# Minibinder mutations against bacteriohemerythrin

The target was bacteriohemerythrin from Xanthomonadaceae.

Target sequence: MAFFEWTPRLSVGIDSVDRQHRLLINYINELDDAVAQGRGSAVLKGMLERLRNYTRVHFAYEEAMFQVYRYEEANDHAHAHHAFVGMIEDCERRHARGENNVGDELLKYLKSWLSDHILIEDKTYAEVLIPRGAR

Starting binder sequence: RRRRREEESEEEEERERELARFVKRFIERFKRAIIYIRENPDNHSDDFEFIFDTLFEMLRFFLELFEGKGPEDAIRFIERFLDA

Modelled complex:
């Protein structure tokens, strides 16, 4: 069963962003299940490709929203996005070299991303942007 | 005093140019995402839905920029977008 279930605590208050975050949670649960079954390495290449595509779209959406609603801290938020992409790229290189623990480490990183980025940084921008019209 | 009004007009034009450039970068990111999905068709129906839903929400954001404005404003944005 899912390791992370969607709960109202994960909502940032913007429906479109919440829907996009639910996809990331589904990826985390898929990776968690695979790691628990000893299949982390087998699914890792595909998961990294899906995460990279996710970042192209989700981060572009957030950055567009910041432009439309003129979020003052947009550049600081982009630093977090660059770090996430950098982690994906590092996992891709380590997996290509045959390292065995990459799936476990990616899973830990993604879980930390939920608690630190979504629950803190994304809620912070949502509180600023909802009064400006973000949905 | 007239300087203030000219500065407001220049700020509005620069804002429109910045937005046009940003929309162009946004479109390029979506093109790359679609290319990735097209090259990997077997496992990505949720990923297609994600891309499509996100594009639809972005169109809603852009329509909000023109709320209460006339077609002249939309044409000006399109012209700046094409120049960016």
């Amino acid at each position: 069963m899912a390791f992370f279930e969607w709960t109202p605590r994960l909502s940032v208050g913007i429906d479109s962003v919440d829907r996009q975050h639910r996809l990331l949670i589904n990826y985390i649960n898929e990776l968690d299940d695979a790691v628990a079954q000893g299949r982390g390495s087998a699914v890792l290449k595909g998961m990294l490709e899906r995460l990279r595509n996710y970042t192209r779209v989700h981060f572009a959406y957030e950055e567009a929203m910041f432009q439309v609603y003129r979020y003052e801290e947009a550049n600081d938020h982009a630093h977090a996005h660059h770090a996430f992409v950098g982690m994906i790229e590092d996992c891709e290189r380590r997996h290509a070299r045959g390292e065995n623990n990459v799936g476990d480490e990616l899973l830990k990183y993604l879980k930390s991303w939920l608690s630190d980025h979504i629950l803190i940084e994304d809620k912070t921008y949502a509180e600023v942007l909802i009064p400006r019209g973000a949905r | 005093r007239r300087r203030r009004r000219e500065e407001e007009s220049e700020e509005e034009e620069e804002r429109e140019r910045e937005l046009a450039r940003f929309v162009k970068r946004f479109i390029e990111r979506f093109k790359r995402a679609i290319i990735y999905i097209r090259e990997n068709p077997d496992n990505h129906s949720d990923d297609f839905e994600f891309i499509f839903d996100t594009l639809f929400e972005m169109l809603r954001f852009f329509l909000e920029l023109f709320e209460g404005k006339g077609p002249e404003d939309a044409i000006r944005f399109i012209e700046r977008f094409l120049d960016a």

All structures and binding outcomes here were predicted by computer rather than measured.

## Trial 1: Asp47→Phe

Asp47→Phe, in the binder's second helix, was predicted to bind far more weakly than the starting design. Asp47 had formed a hydrogen bond with target Tyr27 and a salt bridge with target Arg50. Phenylalanine can make neither, which probably explains the loss, although the variant could not be placed reliably on the target.

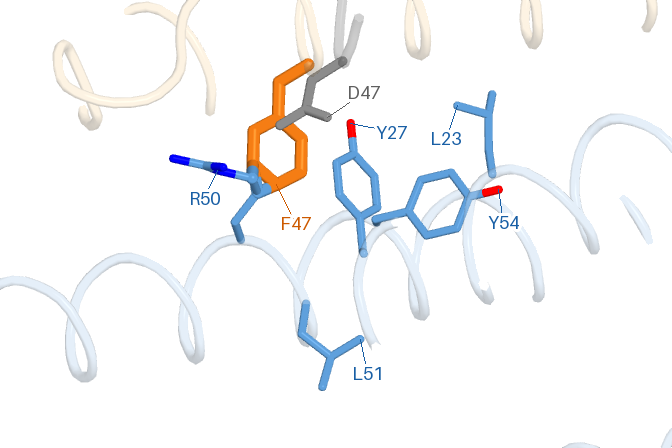
Asp47→Phe near target Tyr27 and Arg50, with the old side chain gray, the new one orange and target residues blue. In every panel, a dashed line is a polar contact in that particular model; some don't hold up in repeat predictions, and the text doesn't count them.

## Trial 2: Met58→Ile and Phe62→Ala

This second-helix pair scored below the starting design. Met58 had rested against target Tyr61 and Ala64, while Phe62 had no consistent target contact. The variant's placement was uncertain. Branched isoleucine may have fitted less well than flexible methionine, or losing the Phe62 ring may have loosened the binder's own core.

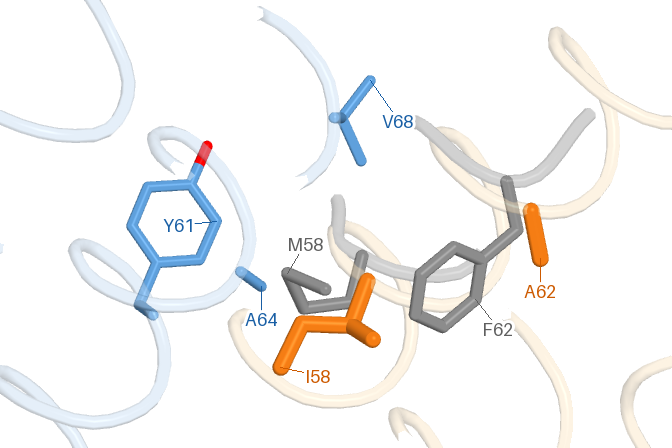
Met58→Ile and Phe62→Ala with target Tyr61, Ala64 and Val68.

## Trial 3: Thr54→Trp and Glu64→Leu

Together, these second-helix mutations were predicted to impair binding. Thr54 had sat against target Val57 and Tyr61, and Glu64 had hydrogen-bonded to target Tyr69. No dependable binding arrangement emerged. Tryptophan may have crowded the site, and leucine cannot supply that hydrogen bond, so either could have contributed.

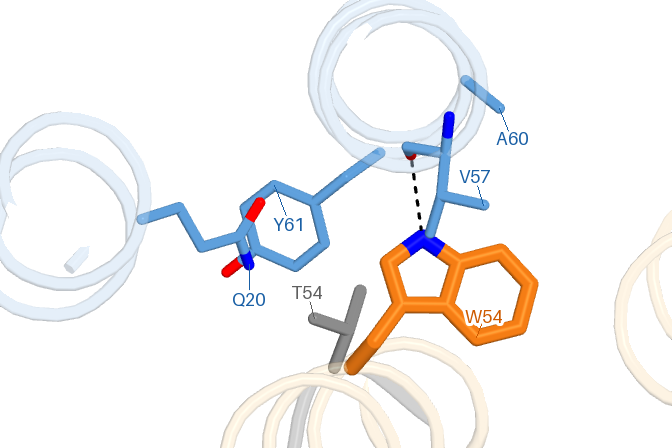
Thr54→Trp with target Gln20, Val57, Ala60 and Tyr61.

## Trial 4: Phe22→Trp and Glu57→Val

The variant with Phe22→Trp and Glu57→Val scored below the starting design. In the first helix, Phe22 had covered target Glu63, Ala64 and Gln67. In the second, Glu57 had touched target Ser16 and Tyr61 and formed a salt bridge with Arg19. The new interface was unresolved, leaving both the larger ring and the missing charge as plausible causes.

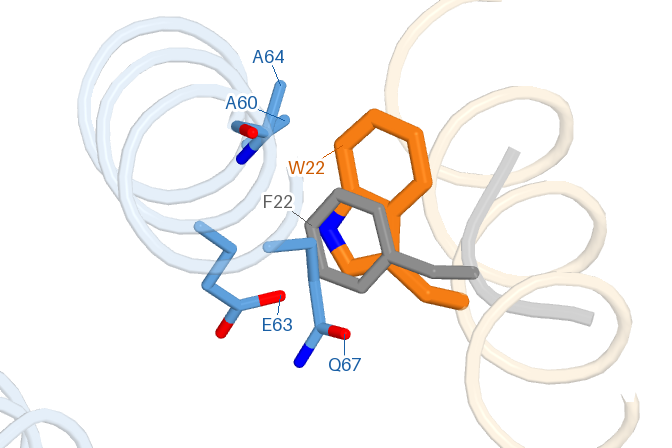
Phe22→Trp with target Glu63, Ala64 and Gln67.

## Trial 5: Phe61→Leu

Phe61→Leu, in the second helix, was predicted to bind more tightly and became the best design so far. The phenylalanine had contacted target Tyr61, Met65 and Tyr69. Leucine kept these neighbors and added Ala64 and Val68, suggesting that it settled into this hydrophobic patch better than a flat ring. The gain came despite binder Phe26 losing contact with target Ala60.

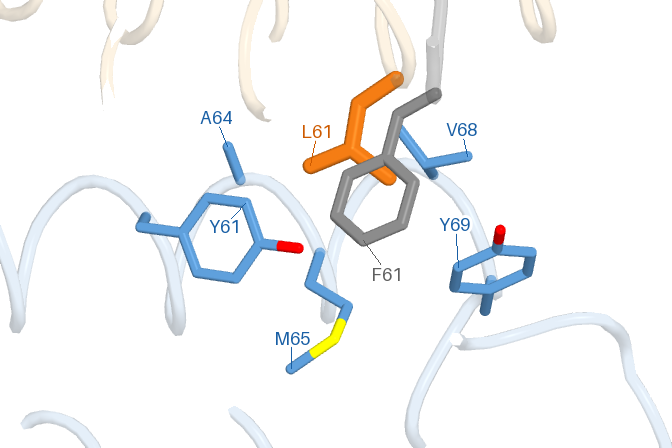
Phe61→Leu among target Tyr61, Ala64, Met65, Val68 and Tyr69.

## Trial 6: Phe50→Gln and Thr54→Ile

These second-helix mutations scored below the best design so far. Phe50 had lain against target Gln20, Leu23, Tyr54, Val57 and His58. Glutamine kept only Leu23 and Tyr54 and added a hydrogen bond to Tyr27. Binder Ile54 retained threonine's contacts and reached target Gln20, Tyr54 and His58, but apparently did not make up for the missing ring. Binder Asp53 also lost a salt bridge to target Arg19.

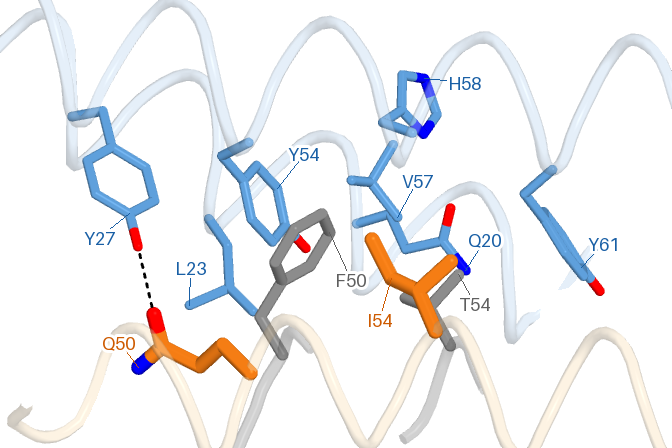
Phe50→Gln and Thr54→Ile with target Leu23, Tyr27, Tyr54, Val57 and His58.

## Trial 7: Glu18→Leu and Phe50→Arg

With Glu18→Leu and Phe50→Arg, the design was predicted to bind far more weakly, and it had no reliable position on the target. Glu18, in the first helix, had only grazed target Gln67. The likelier cause was therefore arginine, which put a charge where Phe50 had covered a largely hydrophobic surface, though neither mutation was tested alone.

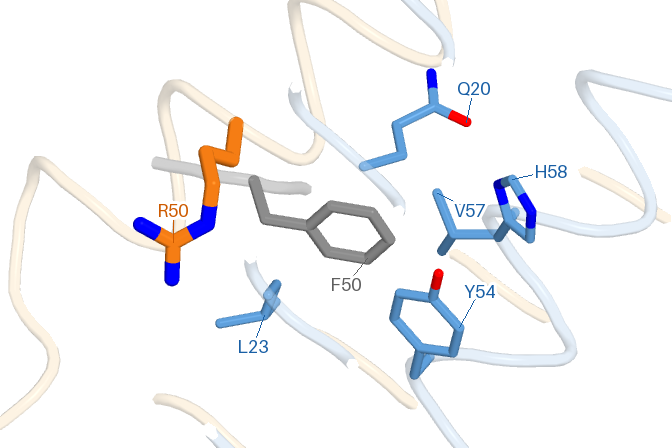
Phe50→Arg, laid onto the earlier design's pose, with target Leu23, Tyr54, Val57 and His58.

## Trial 8: Glu18→Asp

Glu18→Asp scored about level with the best design so far and was not kept. Like glutamate, aspartate only brushed target Gln67. Shortening the side chain while preserving its charge seemed to matter little at this edge of the interface.

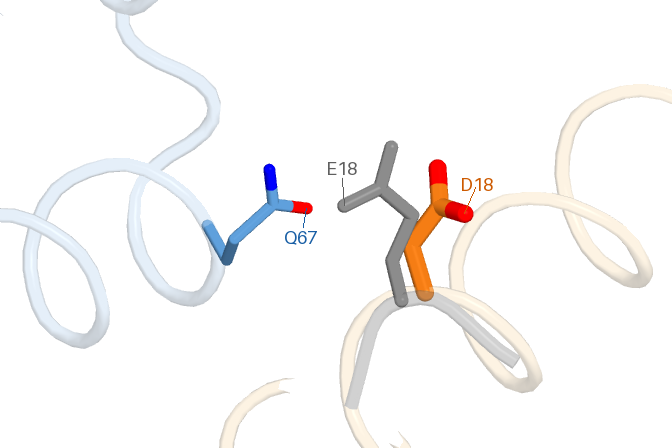
Glu18→Asp beside target Gln67.

## Trial 9: Arg25→His and Ile51→Leu

This pair was predicted to improve binding, and both mutations were carried forward. Position 25, in the first helix, had no lasting target contact with either side chain. In the second helix, Ile51 had scarcely reached target Val57, whereas leucine packed against it, perhaps because it branches farther from the backbone.

The first helix also gained contacts: Glu12 formed a salt bridge with target Arg70, Arg15 hydrogen-bonded to the backbone of target Val68, and Leu19 met the same valine. The benefit could not be assigned to one mutation.

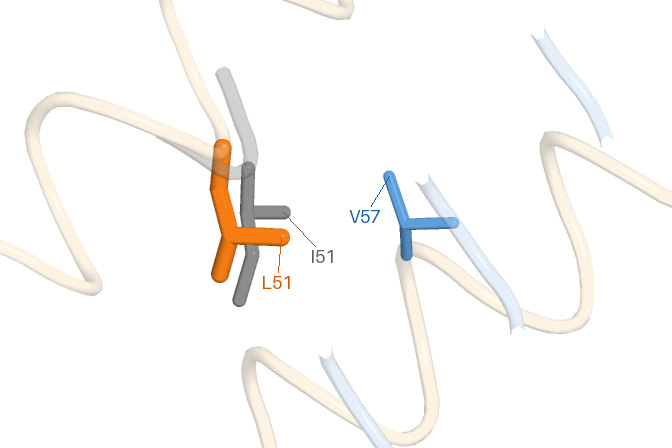
Ile51→Leu beside target Val57.

## Trial 10: Arg32→Asn

Arg32→Asn, in the first helix, left predicted binding essentially unchanged and was not retained. Arg32 had been close to the like-charged target Arg56, while asparagine lightly touched target Asn53. Any repulsion that was removed was probably minor.

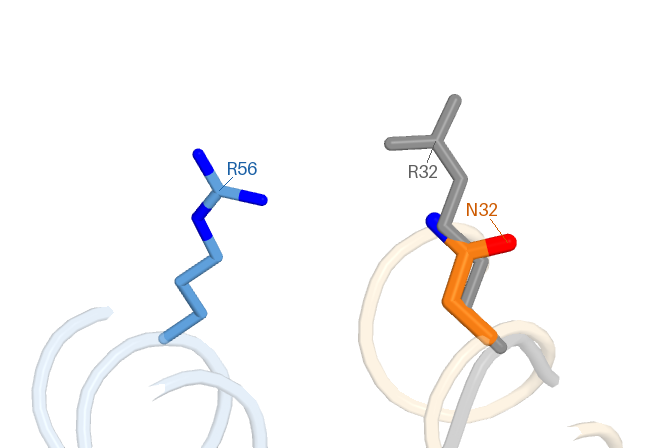
Arg32→Asn near target Arg56.

## Trial 11: Phe26→Trp

Phe26→Trp, in the first helix, was predicted to impair binding. Phe26 had packed against target Val57 and Ala60, but tryptophan made only glancing contact with Ala60. Binder Leu19 and Phe22 also lost contact with target Val68 and Gln67, respectively. The larger ring may have shifted the helix instead of filling more space.

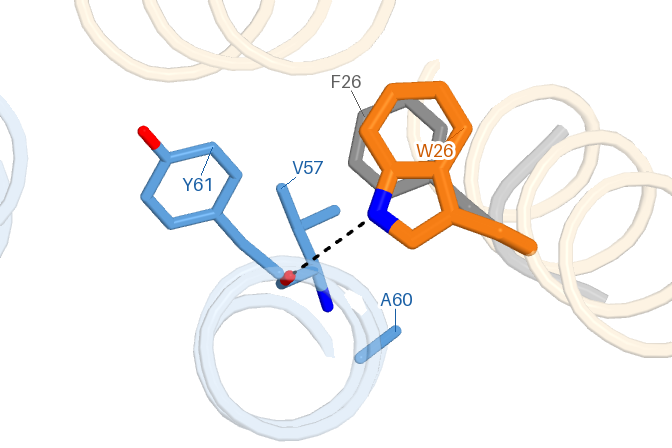
Phe26→Trp with target Val57, Ala60 and Tyr61.

## Trial 12: Leu61→Phe

Restoring phenylalanine at binder position 61 scored below the best design so far. The ring contacted target Tyr61, Met65, Val68 and Tyr69 but missed Ala64, which leucine had reached. This agreed with trial 5 and suggested that shape mattered more here than size.

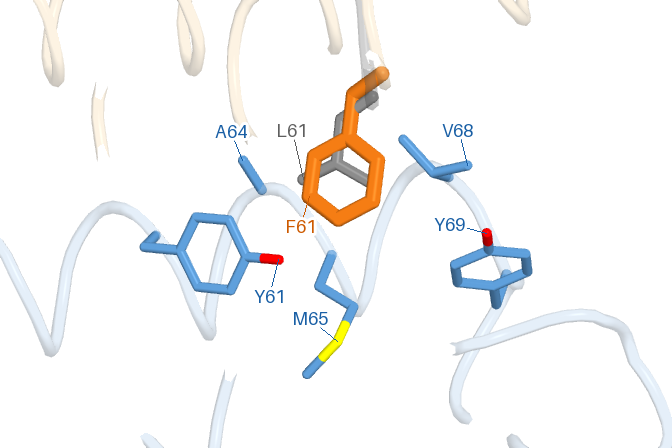
Leu61→Phe among target Tyr61, Ala64, Met65, Val68 and Tyr69.

## Trial 13: Phe26→His

The Phe26→His variant was predicted to bind more weakly. Histidine left target Val57 and Ala60 for Glu63 and Ala64. Binder Arg29 gained a salt bridge to target Glu63, but binder Glu12 and Arg15 lost their links to the region around target Val68 and Arg70. With both a larger ring and a smaller polar one faring worse, the site appeared to suit phenylalanine's size and hydrophobicity.

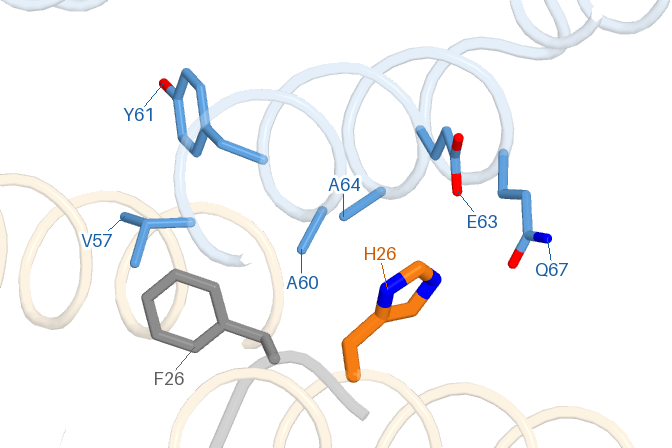
Phe26→His with target Val57, Ala60, Glu63 and Ala64.

## Trial 14: His44→Pro and Glu57→Asp

The two mutations together scored above the best design so far, and both were kept. In the loop between the first two helices, proline leaned on target Arg50 as histidine had, and may have stiffened the backbone. Asp57 preserved glutamate's contacts with target Ser16 and Tyr61 and its salt bridge to Arg19, while adding a hydrogen bond to Gln20.

Binder Phe26 also reached target Tyr61, although the salt bridge from binder Glu12 to target Arg70 disappeared. The shorter acid may have fitted its polar site better, but its effect was not separated from proline's.

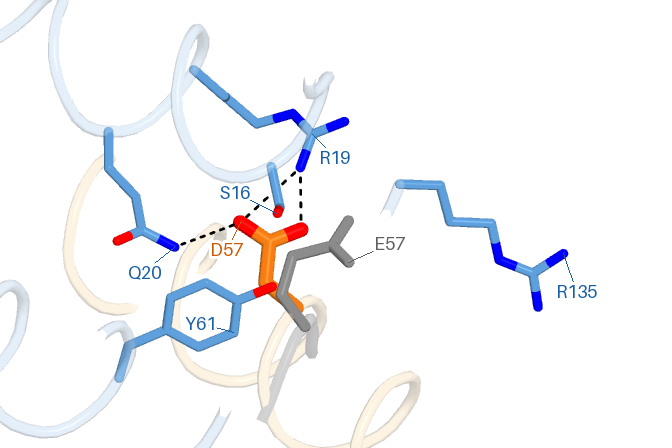
Glu57→Asp with target Ser16, Arg19, Gln20 and Tyr61.

## Trial 15: Asp46→Glu and Met58→Thr

This second-helix pair was predicted to impair binding. Asp46 had only skimmed target Leu23 and Asn26, whereas the longer glutamate packed against Leu23 and hydrogen-bonded to Asn26. Thr58, however, lost methionine's contact with target Ala64 and hardly reached Tyr61. Binder Phe26 also came away from target Val57 and Tyr61. The lost hydrophobic packing probably outweighed the gains at the edge.

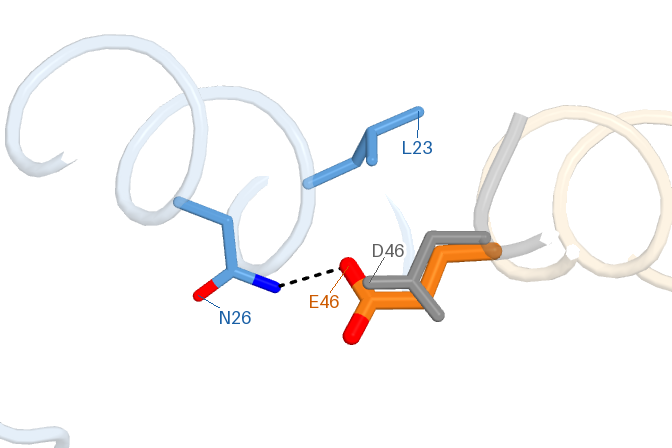
Asp46→Glu beside target Leu23 and Asn26.

## Trial 16: Arg29→Val and Arg60→Asn

The variant lacking these two arginines scored far below the best design so far. Arg29, in the first helix, had lain against target Arg56 and Ala60, while valine met Val57 instead. Arg60, in the second, had packed against target Arg135 despite the nearby positive charges of that residue and Arg19. Asparagine made no consistent contact.

Binder Arg15 also lost its hydrogen bonds to the backbone of target Gln67 and Val68. The long side chains may have helped seat the helices, outweighing any charge repulsion, but their separate roles were not tested.

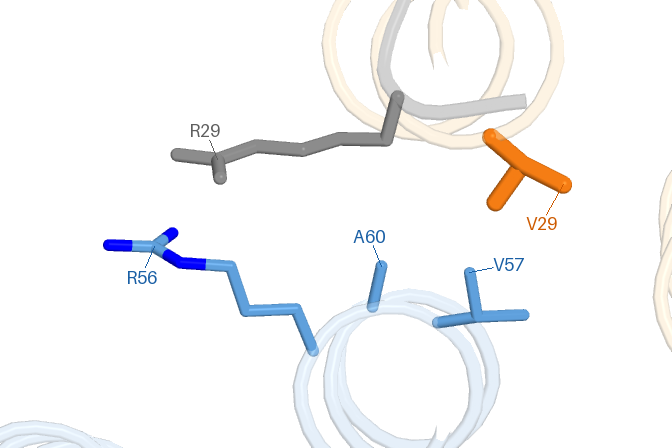
Arg29→Val with target Arg56, Val57 and Ala60.

## Trial 17: Ile27→Val and Lys31→Arg

These first-helix mutations made little difference to predicted binding and were not kept. Neither position contacted the target consistently before or after, which fitted the neutral result of two conservative substitutions.

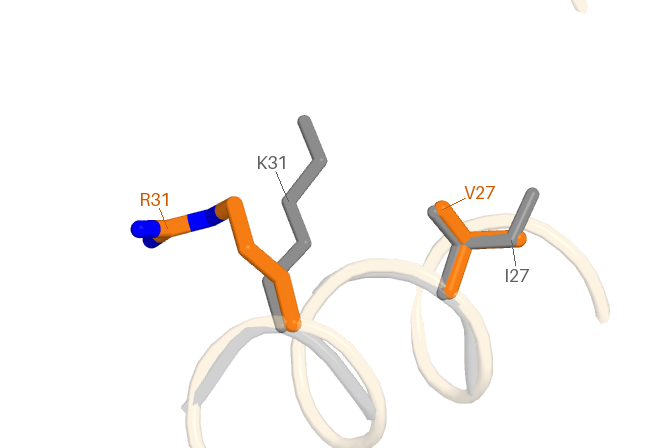
Ile27→Val and Lys31→Arg, with no target residue close enough to be drawn.

## The final design

The best design overall came from trial 14 and carried Arg25→His, His44→Pro, Ile51→Leu, Glu57→Asp and Phe61→Leu. It was predicted to bind far more tightly than the starting design, with a confidently modeled interface.

Final binder sequence: RRRRREEESEEEEERERELARFVKHFIERFKRAIIYIRENPDNPSDDFEFLFDTLFDMLRLFLELFEGKGPEDAIRFIERFLDA

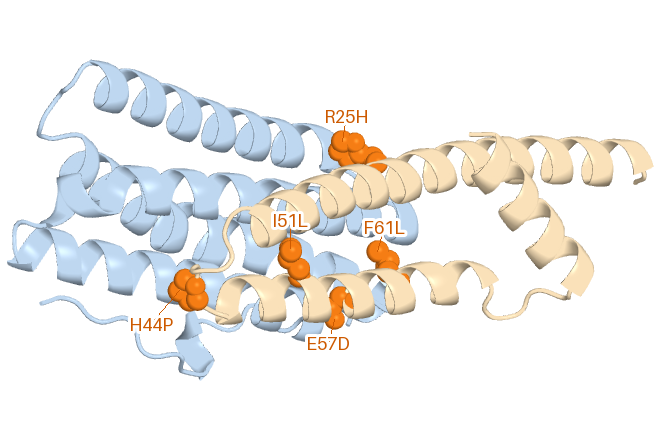
The final complex, with the target pale blue, the binder pale orange and side chains that differ from the start shown as orange spheres.

## What the predictions favor

The predictions favor two binder helices with well-fitted hydrophobic side chains along the target's helical surface. The clearest preferences are leucine at binder position 61, against target Tyr61, Ala64, Met65, Val68 and Tyr69, and phenylalanine at 26, against Val57, Ala60 and Tyr61. Mutations made only in pairs also support Phe50 over target Leu23 and Tyr54, Leu51 against Val57, and Met58 and Phe22 near Ala64.

Around this core, the models favor acids facing target arginines: Asp47 for Arg50 and Tyr27, and Asp57 for Arg19 and Gln20, the latter introduced alongside Pro44. Binder Arg15 adds hydrogen bonds to the target backbone at Gln67 and Val68.

The predictions argue against replacing Asp47 with a hydrophobic ring, or putting tryptophan or histidine at 26 or phenylalanine at 61. Less directly, they disfavor polar or charged residues at 50, isoleucine or threonine at 58, and shortening both Arg29 and Arg60 merely because they lie near target arginines.